Engineer: The target is UPF0246 protein Cphy_1568 from Lachnoclostridium phytofermentans: MRIIISPAKKMVENIEALPVCGEPSFIDQTNQLLTYLKSLSYEEAKEIWNCNDQLATMNFERIASMNLKTKLTPAILSYQGIQYQYMAPEVLEKDQLEYIQEHLYILSGFYGILKPLDGVTAYRLEMQAKVNLSDKKDLYEFWGSLLYNKLREETDFILNLASKEYSKCIERYVTEDVRLVTCVFGERKGEKVIEKGTYAKMARGEMVRYMAEHKISTMSEVKKFDRLDFSYDENLSNETKLVFLKGESNVRDRK

The starting antibody Fv, numbered sequentially along each chain, is: VH: EVQLLESGGGLVQPGGSLRLSCAASGFTFSSYAMSWVRQAPGKGLEWVSAISGSGGRTYYADSVKGRFTISRDNSKNTLYLQMNSLRAEDTAVYYCAKRGYSYGWYFDYWGQGTLVTVSS VL: NFMLTQPHSVSESPGKTVTISCTRSSGSIARNYVQWYQQRPGSSPTTVIYEDNQRPSGVPDRFSGSIDSSSNSASLTISGLKTEDEADYYCQSYDSSTLWVFGGGTKLTVL

The predicted pose of the binder on its target:
Amino acid sequence: MRIIISPAKKMVENIEALPVCGEPSFIDQTNQLLTYLKSLSYEEAKEIWNCNDQLATMNFERIASMNLKTKLTPAILSYQGIQYQYMAPEVLEKDQLEYIQEHLYILSGFYGILKPLDGVTAYRLEMQAKVNLSDKKDLYEFWGSLLYNKLREETDFILNLASKEYSKCIERYVTEDVRLVTCVFGERKGEKVIEKGTYAKMARGEMVRYMAEHKISTMSEVKKFDRLDFSYDENLSNETKLVFLKGESNVRDRK
Amino acid sequence: EVQLLESGGGLVQPGGSLRLSCAASGFTFSSYAMSWVRQAPGKGLEWVSAISGSGGRTYYADSVKGRFTISRDNSKNTLYLQMNSLRAEDTAVYYCAKRGYSYGWYFDYWGQGTLVTVSS
Amino acid sequence: NFMLTQPHSVSESPGKTVTISCTRSSGSIARNYVQWYQQRPGSSPTTVIYEDNQRPSGVPDRFSGSIDSSSNSASLTISGLKTEDEADYYCQSYDSSTLWVFGGGTKLTVL
């Protein structure tokens, strides 16, 4: 079983963090993207990053001085945000980190796919960014089937905890020999399930932690997830979708 | 390089409160779990509390649970310990400690400590 | 919950070798890493051994750590004792139920 998750926009650099235990599998493709980004004017880069001038200036300077082999941070510690706050990788036990390193992959517009302890540098490039590489119209076309083929070499079962923006890189290429199962975290509103982005990110991080704590290897154990007031709903679920419903009470920040 | 500087210790009466601070520099503060460890005069080391790098998870020794609150402000590189309902047995030097390499089971850097004395 | 038990004190002459034991009361000593901290009088603790047998940069190779699963204990061994090694030494371990646990400490006297 392999688990896929989204990155985060906010990243930190920490050269004295946990040990870096690998190089990103597609570092050559990352170098092509870096060369492309360095070739852009400020206005072209700002359009791709879709951000204000403060963030665009910071990222433009970052790209200008970027070296893919120095100032490396383990990927799982570099990404910041609610999903990573709820995962809290810095307080996992030794065997839980070993589980994460074996089973978890982080998707990235810049790196493609990352193991948790792969060394990364901070960047800004969302998977849905409107890049224009000479023969590729976007990052989905640039990455093609590379990310799926990497996963298929290692497993016939993918648990999807990524957002749609990122999971599309895998979903487009899934073959009949690989089972892809998506976890949905939402609230019942009448006959529909409404997914609130903040609660979904909390639950995805907590699910990774839950799986690491229990060394989950089966779908039946995944269905037992009950953190953050979520519970598995068999009636809304099927062979490719596990639906977890939040209770009738409002969601609150857990501290 | 790595520096941890505790402050806020002092003399307080039983039932009183104190807030300790630890100013951190020389590392990416938000990427590391942090702990408070105390040492009563002439006694050994005792772990008090820990907090994840994000602040999303907190842990307490049974001796302080419900009375002490650990927190952090990652924008100020500062760790805090709010101590309420202080008792004589809380008298100790309080150390700020940074988690080391290899998954957070040890402390690689310690501050100089700040003394808390709880006495009537 | 588990405890770590150390001898209260040990003493030895300069140039000799001393071993400080650290025994876990319940559960296996080998399930989690053991650390050793040195605390000189009036100073903060410093790490001398982490992850059972690893030395931080700057710690002399005459400090070594070991695990004995049959006695459920860890040991800190200091060879070629120097007067500057006179300190209190604490072992420490962790698990998910007890969290961070220190041994009671051992006073090393070098005479």

Analyst: All structures and binding effects here are model predictions, so experiments might show otherwise.

Engineer: If we make heavy S54N, R57M and W105Q, do we lose affinity?

Analyst: No, predicted binding stays equally poor. Neither version settles into a reliable position on the target, so there are no contacts to interpret. The starting design remains the parent sequence.

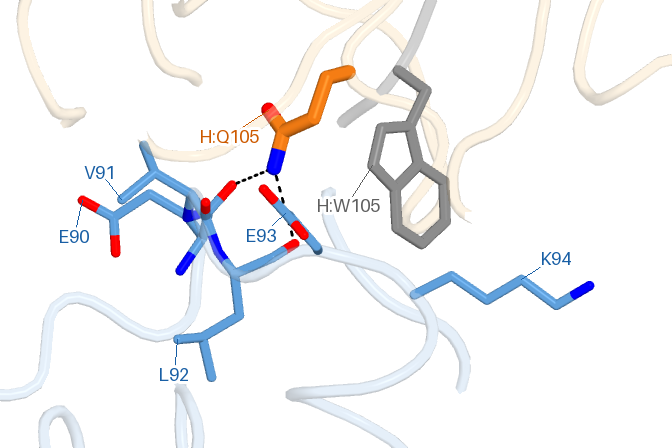
Heavy W105Q is shown with target Glu90 through Lys94, with the old side chain gray, the new one orange and target residues blue. The close-ups each come from a single predicted structure, whose polar contacts are dashed; the text counts only contacts that most of the models share.

Engineer: Predict the consequence of heavy A50Y, Y103W and W105Y with light R31K for target engagement.

Analyst: Probably much stronger engagement, and this becomes the parent sequence. A defined pose appears where there was none. In CDR-H3, heavy Trp103 nestles against target Leu18, Pro19, Pro74, Leu77, Leu97 and Leu117, a nonpolar cluster suited to its broad ring, and hydrogen-bonds to the Pro19 backbone. Heavy Tyr105 lies against target Glu90, Val91 and Leu92 and bonds to their backbone.

Light Lys31 forms a salt bridge with target Glu93, while heavy Tyr50 makes no lasting contact. The tryptophan looks important, but this round cannot separate the four mutations.

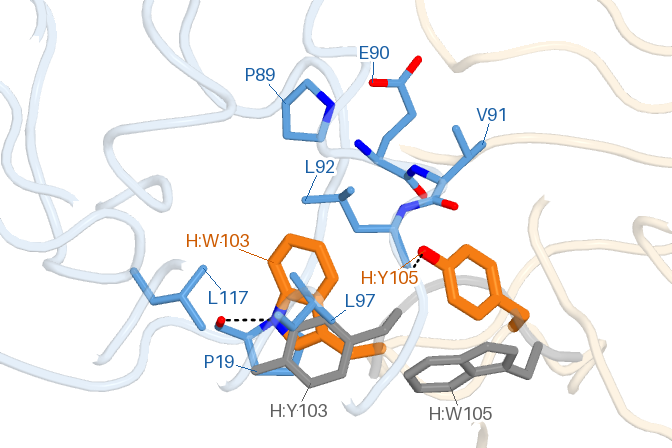
Heavy Y103W and W105Y are shown with target Pro19, Glu90, Val91, Leu92, Leu97 and Leu117.

Engineer: Is the variant with heavy R57Y, Y101E and Y105M and light N32E a stronger binder than the parent sequence?

Analyst: No, it is predicted to be weaker. In the parent, heavy Arg57 pairs with target Glu90, heavy Tyr101 covers target Ala17 through Pro19, and light Asn32 bonds to the backbone of target Lys94.

The variant sits differently. Heavy Tyr57 bonds to target Tyr84 and Glu90, heavy Glu101 pairs with target Lys255, heavy Met105 meets target Ile82, Thr198 and Met202, and light Glu32 bonds to target Thr198. These contacts apparently fail to compensate for the old ones.

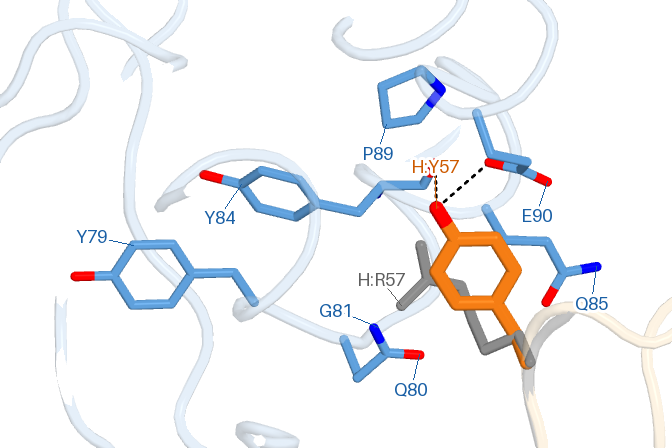
Heavy R57Y is shown with target Gln80, Tyr84, Gln85 and Glu90, with the parent overlaid on the variant's pose.

Engineer: Relative to the parent sequence, would heavy R57K and Y105V with light K31N, N32Y and Y33E be expected to raise or lower binding?

Analyst: Lower it sharply, most likely, with no dependable pose left. Light Asn31 lacks the charge that pairs with target Glu93, and heavy Val105 offers less surface to target Val91 and Leu92. Light Tyr33 also gives up its ring beside target Lys94. Any of the five mutations could contribute.

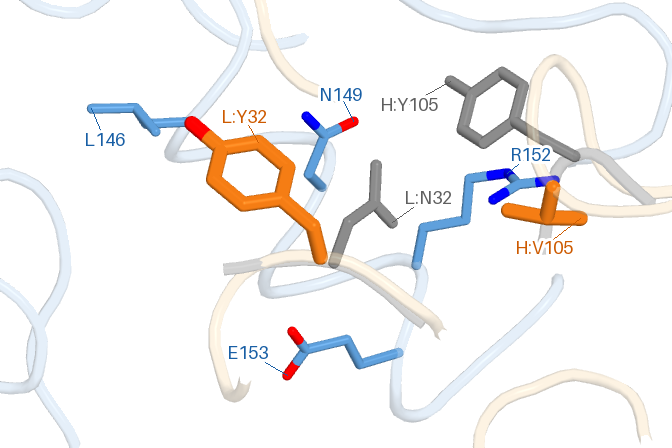
Heavy Y105V and light N32Y are shown with target Leu146, Asn149, Arg152 and Glu153, with the parent overlaid on the variant's pose.

Engineer: If we make heavy A33S with light K31R, T98N, L99H and W100Y, do we lose affinity?

Analyst: No, we gain predicted affinity, and all five carry forward. Light Lys31 pairs only with target Glu93, whereas arginine, with its broader charged group, bridges target Glu93 and Asp95. Its backbone also bonds to that of target Lys94 and Asp95, and heavy Arg57 gains contact with target Val91.

Heavy position 33 only grazes target Glu16 either way, and the three CDR-L3 positions make no persistent contact before or after. Light K31R is therefore the likeliest contributor, though it is not isolated.

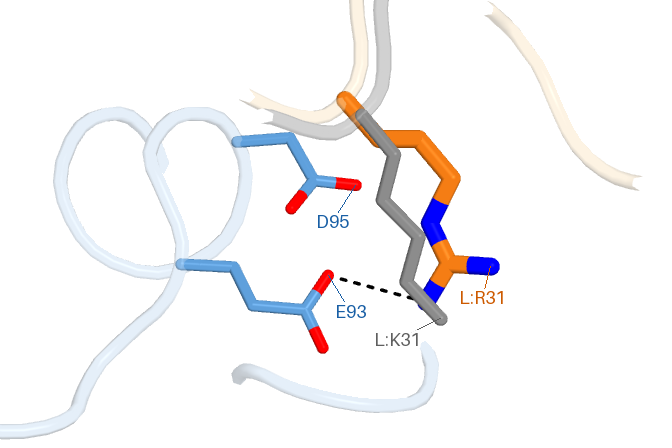
Light K31R is shown with target Glu93 and Asp95.

Engineer: Predict the consequence of heavy T28R, S54R and R57Y for target engagement.

Analyst: Probably much weaker engagement, without a settled pose. Heavy Thr28 has no stable contact to lose, but heavy Ser54 rests against target Ile15, where arginine may be too bulky. Tyrosine also cannot reproduce the salt bridge from heavy Arg57 to target Glu90.

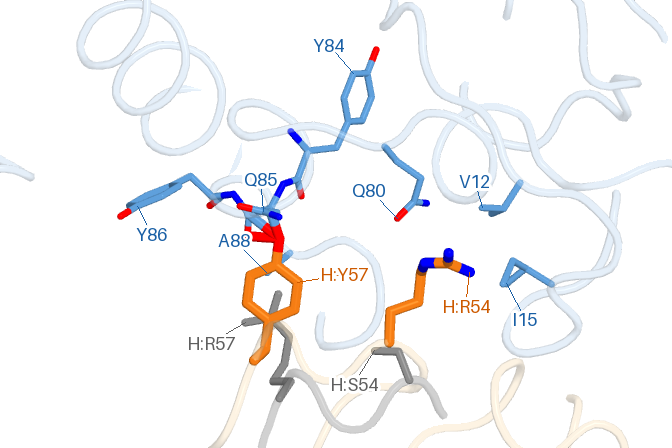
Heavy R57Y and S54R are shown with target Ile15, Tyr84, Gln85 and Ala88.

Engineer: Is the heavy T28R, R57Y and G104R variant a stronger binder than the parent sequence?

Analyst: No, it is predicted to be far weaker, and its placement is uncertain. Target Glu90 again loses its charged partner. Heavy Gly104 makes no steady contact itself, but a long side chain between heavy Trp103 and Tyr105 might distort their loop.

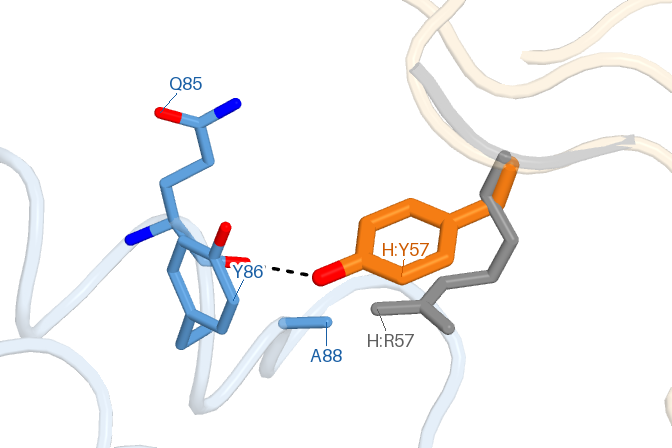
Heavy R57Y is shown with target Gln85, Tyr86 and Ala88, with the parent overlaid on the variant's pose.

Engineer: Relative to the parent sequence, would light Y33E alone be expected to raise or lower binding?

Analyst: Lower it greatly, most likely. Light Tyr33 lies against target Lys94, and with glutamate there, no reliable pose remains. An opposite charge might seem attractive beside lysine, but lysine also has a long hydrocarbon stem, and an aromatic surface apparently suits this spot better. This mutation may also help explain round four.

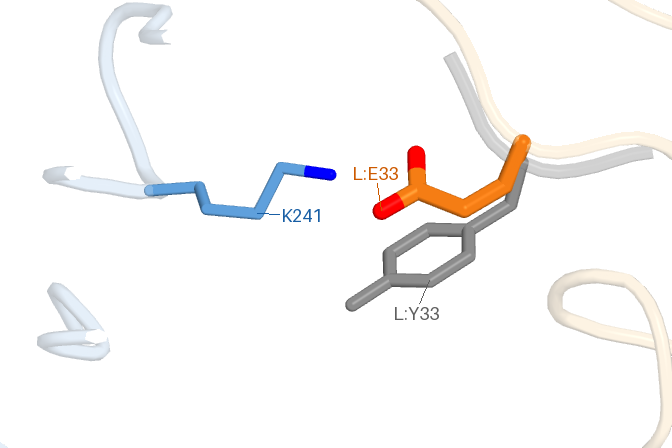
Light Y33E is shown with target Lys241, with the parent overlaid on the variant's pose.

Engineer: If we make heavy T28R, S33Y and R57Y, do we lose affinity?

Analyst: Yes, predicted affinity falls steeply, and the pose becomes unclear. Heavy Ser33 just brushes target Glu16, so tyrosine might crowd that spot. Its effect cannot be separated from adding heavy Arg28 or removing the salt bridge of heavy Arg57.

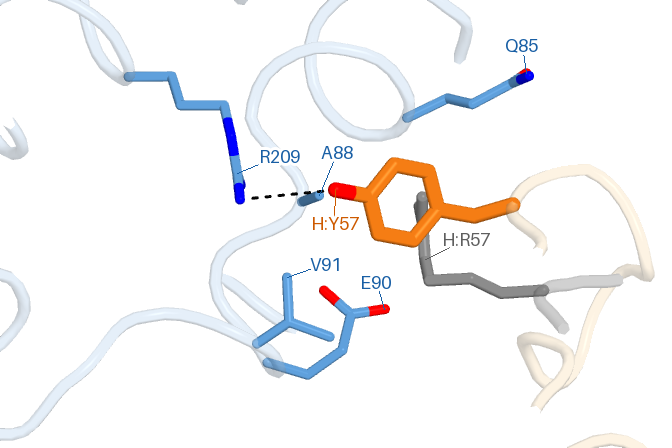
Heavy R57Y is shown with target Gln85, Ala88, Glu90, Val91 and Arg209.

Engineer: Predict the consequence of heavy Y105F for target engagement.

Analyst: Probably stronger engagement, making this the parent sequence. Heavy Phe105 keeps the packing against target Val91 and Leu92, while losing contact with Glu90 and the hydrogen bonds to the backbone of all three. Elsewhere, light Asp95 no longer sits close to the like-charged target Glu93.

That relief may help, and the hydroxyl's bonds may not repay the cost of shedding water. Both explanations are inferences.

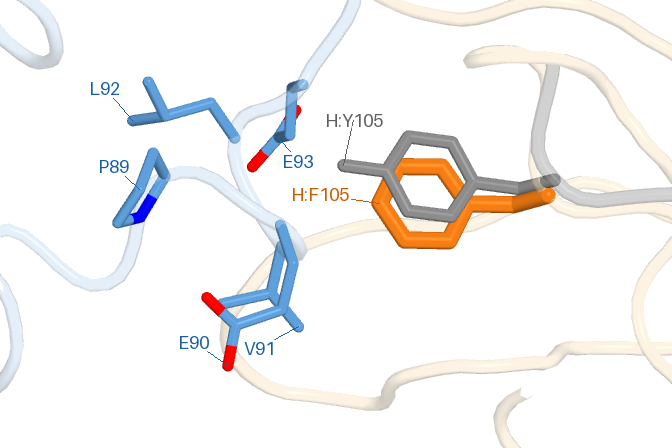
Heavy Y105F is shown with target Pro89 through Glu93.

Engineer: Is the heavy G56S and R57Y variant a stronger binder than the parent sequence?

Analyst: No, it is modelled as much weaker. Heavy Tyr57 keeps the bond to the target Gln85 backbone and still touches Ala88 and Glu90, but loses the salt bridge and the Val91 contact. Heavy position 56 has no regular contact either way.

Heavy Ser31 and Gly53 also lose their bonds to target Asn14, Glu16 and Ala17, while heavy Tyr32 and Tyr101 pick up target Glu16. The missing charge pair and this rearrangement plausibly both matter.

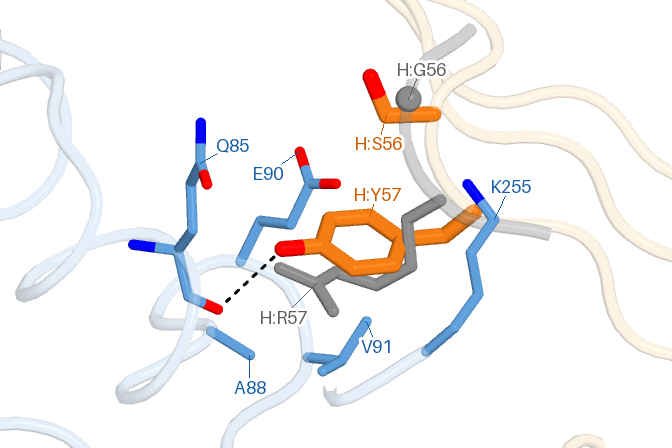
Heavy R57Y and G56S are shown with target Gln85, Ala88, Glu90, Val91 and Lys255.

Engineer: Relative to the parent sequence, would heavy G104Y with light N32Q and N98R be expected to raise or lower binding?

Analyst: Lower it substantially, most likely, leaving no trustworthy pose. Light Asn32 touches target Glu93 and bonds to the Lys94 backbone, a fit that the longer glutamine could spoil. The other two positions have no steady target contacts in the parent.

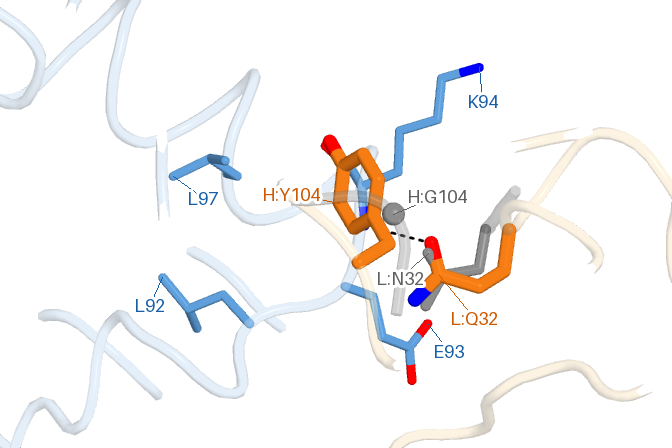
Light N32Q and heavy G104Y are shown with target Leu92, Glu93, Lys94 and Leu97.

Engineer: If we make just heavy G104Y and light N98R, do we lose affinity?

Analyst: Yes, computed affinity drops sharply and the pose is unresolved, even with light Asn32 intact. Direct contacts do not explain this. CDR-H3 may need glycine's small size or flexibility, though light Arg98 could also be responsible.

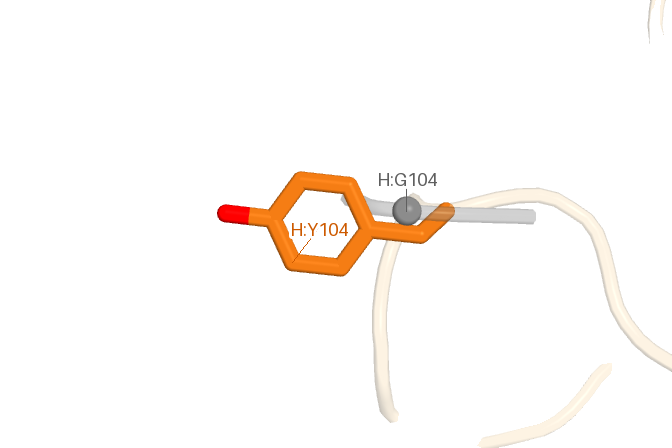
Heavy G104Y is shown, with no target residue near enough to draw.

Engineer: Predict the consequence of heavy R57Y and F105Y for target engagement.

Analyst: Probably far weaker engagement. Heavy Tyr105 regains its bonds to the backbone of target Glu90 through Leu92, but reverses a favorable mutation. Heavy Tyr57 still bonds to target Gln85, yet lacks the Glu90 salt bridge and Val91 contact. The added hydrogen bonds apparently do not compensate.

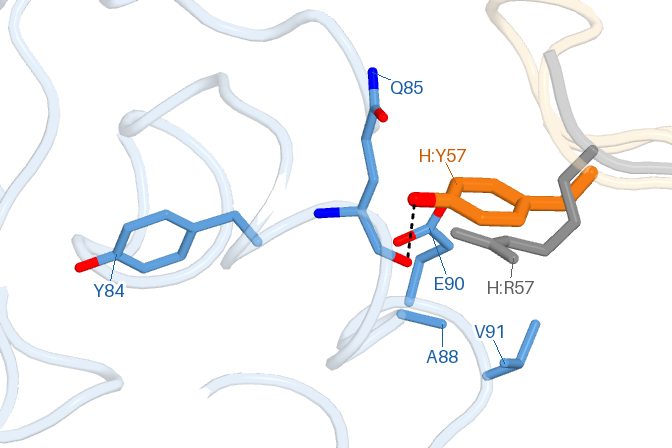
Heavy R57Y is shown with target Tyr84, Gln85, Ala88, Glu90 and Val91.

Engineer: Which design comes out best overall?

Analyst: The one from round ten, predicted to bind far better than the start. It carries heavy A33S, A50Y, Y103W and W105F with light T98N, L99H and W100Y, and light position 31 is back to arginine.

Its sequence is: VH: EVQLLESGGGLVQPGGSLRLSCAASGFTFSSYSMSWVRQAPGKGLEWVSYISGSGGRTYYADSVKGRFTISRDNSKNTLYLQMNSLRAEDTAVYYCAKRGYSWGFYFDYWGQGTLVTVSS VL: NFMLTQPHSVSESPGKTVTISCTRSSGSIARNYVQWYQQRPGSSPTTVIYEDNQRPSGVPDRFSGSIDSSSNSASLTISGLKTEDEADYYCQSYDSSNHYVFGGGTKLTVL

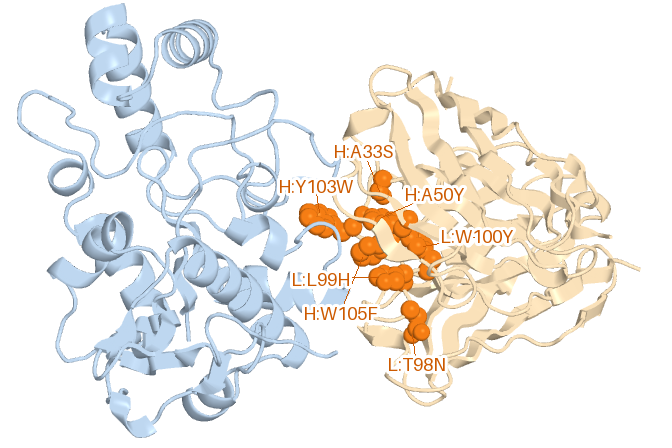
The whole final complex is shown with the target pale blue, the binder pale orange and side chains that differ from the start as orange spheres.

Engineer: What does this target want from a binder?

Analyst: The predictions favor an aromatic CDR-H3: heavy Trp103 in the target's leucine and proline cluster, heavy Tyr101 over target Ala17 through Pro19, and phenylalanine rather than tyrosine at heavy 105, against target Val91 and Leu92.

Around that core, they favor heavy Arg57 pairing with target Glu90, and light Arg31, Asn32 and Tyr33 along target Glu93 through Asp95. In the final model, light Arg31 only rests against target Asp95, while light Asp52 forms a salt bridge with target Lys94.

They argue directly against glutamate at light 33. Tyrosine at heavy 57 and bulky replacements for heavy Gly104 also look worth avoiding, though these appear only alongside other mutations.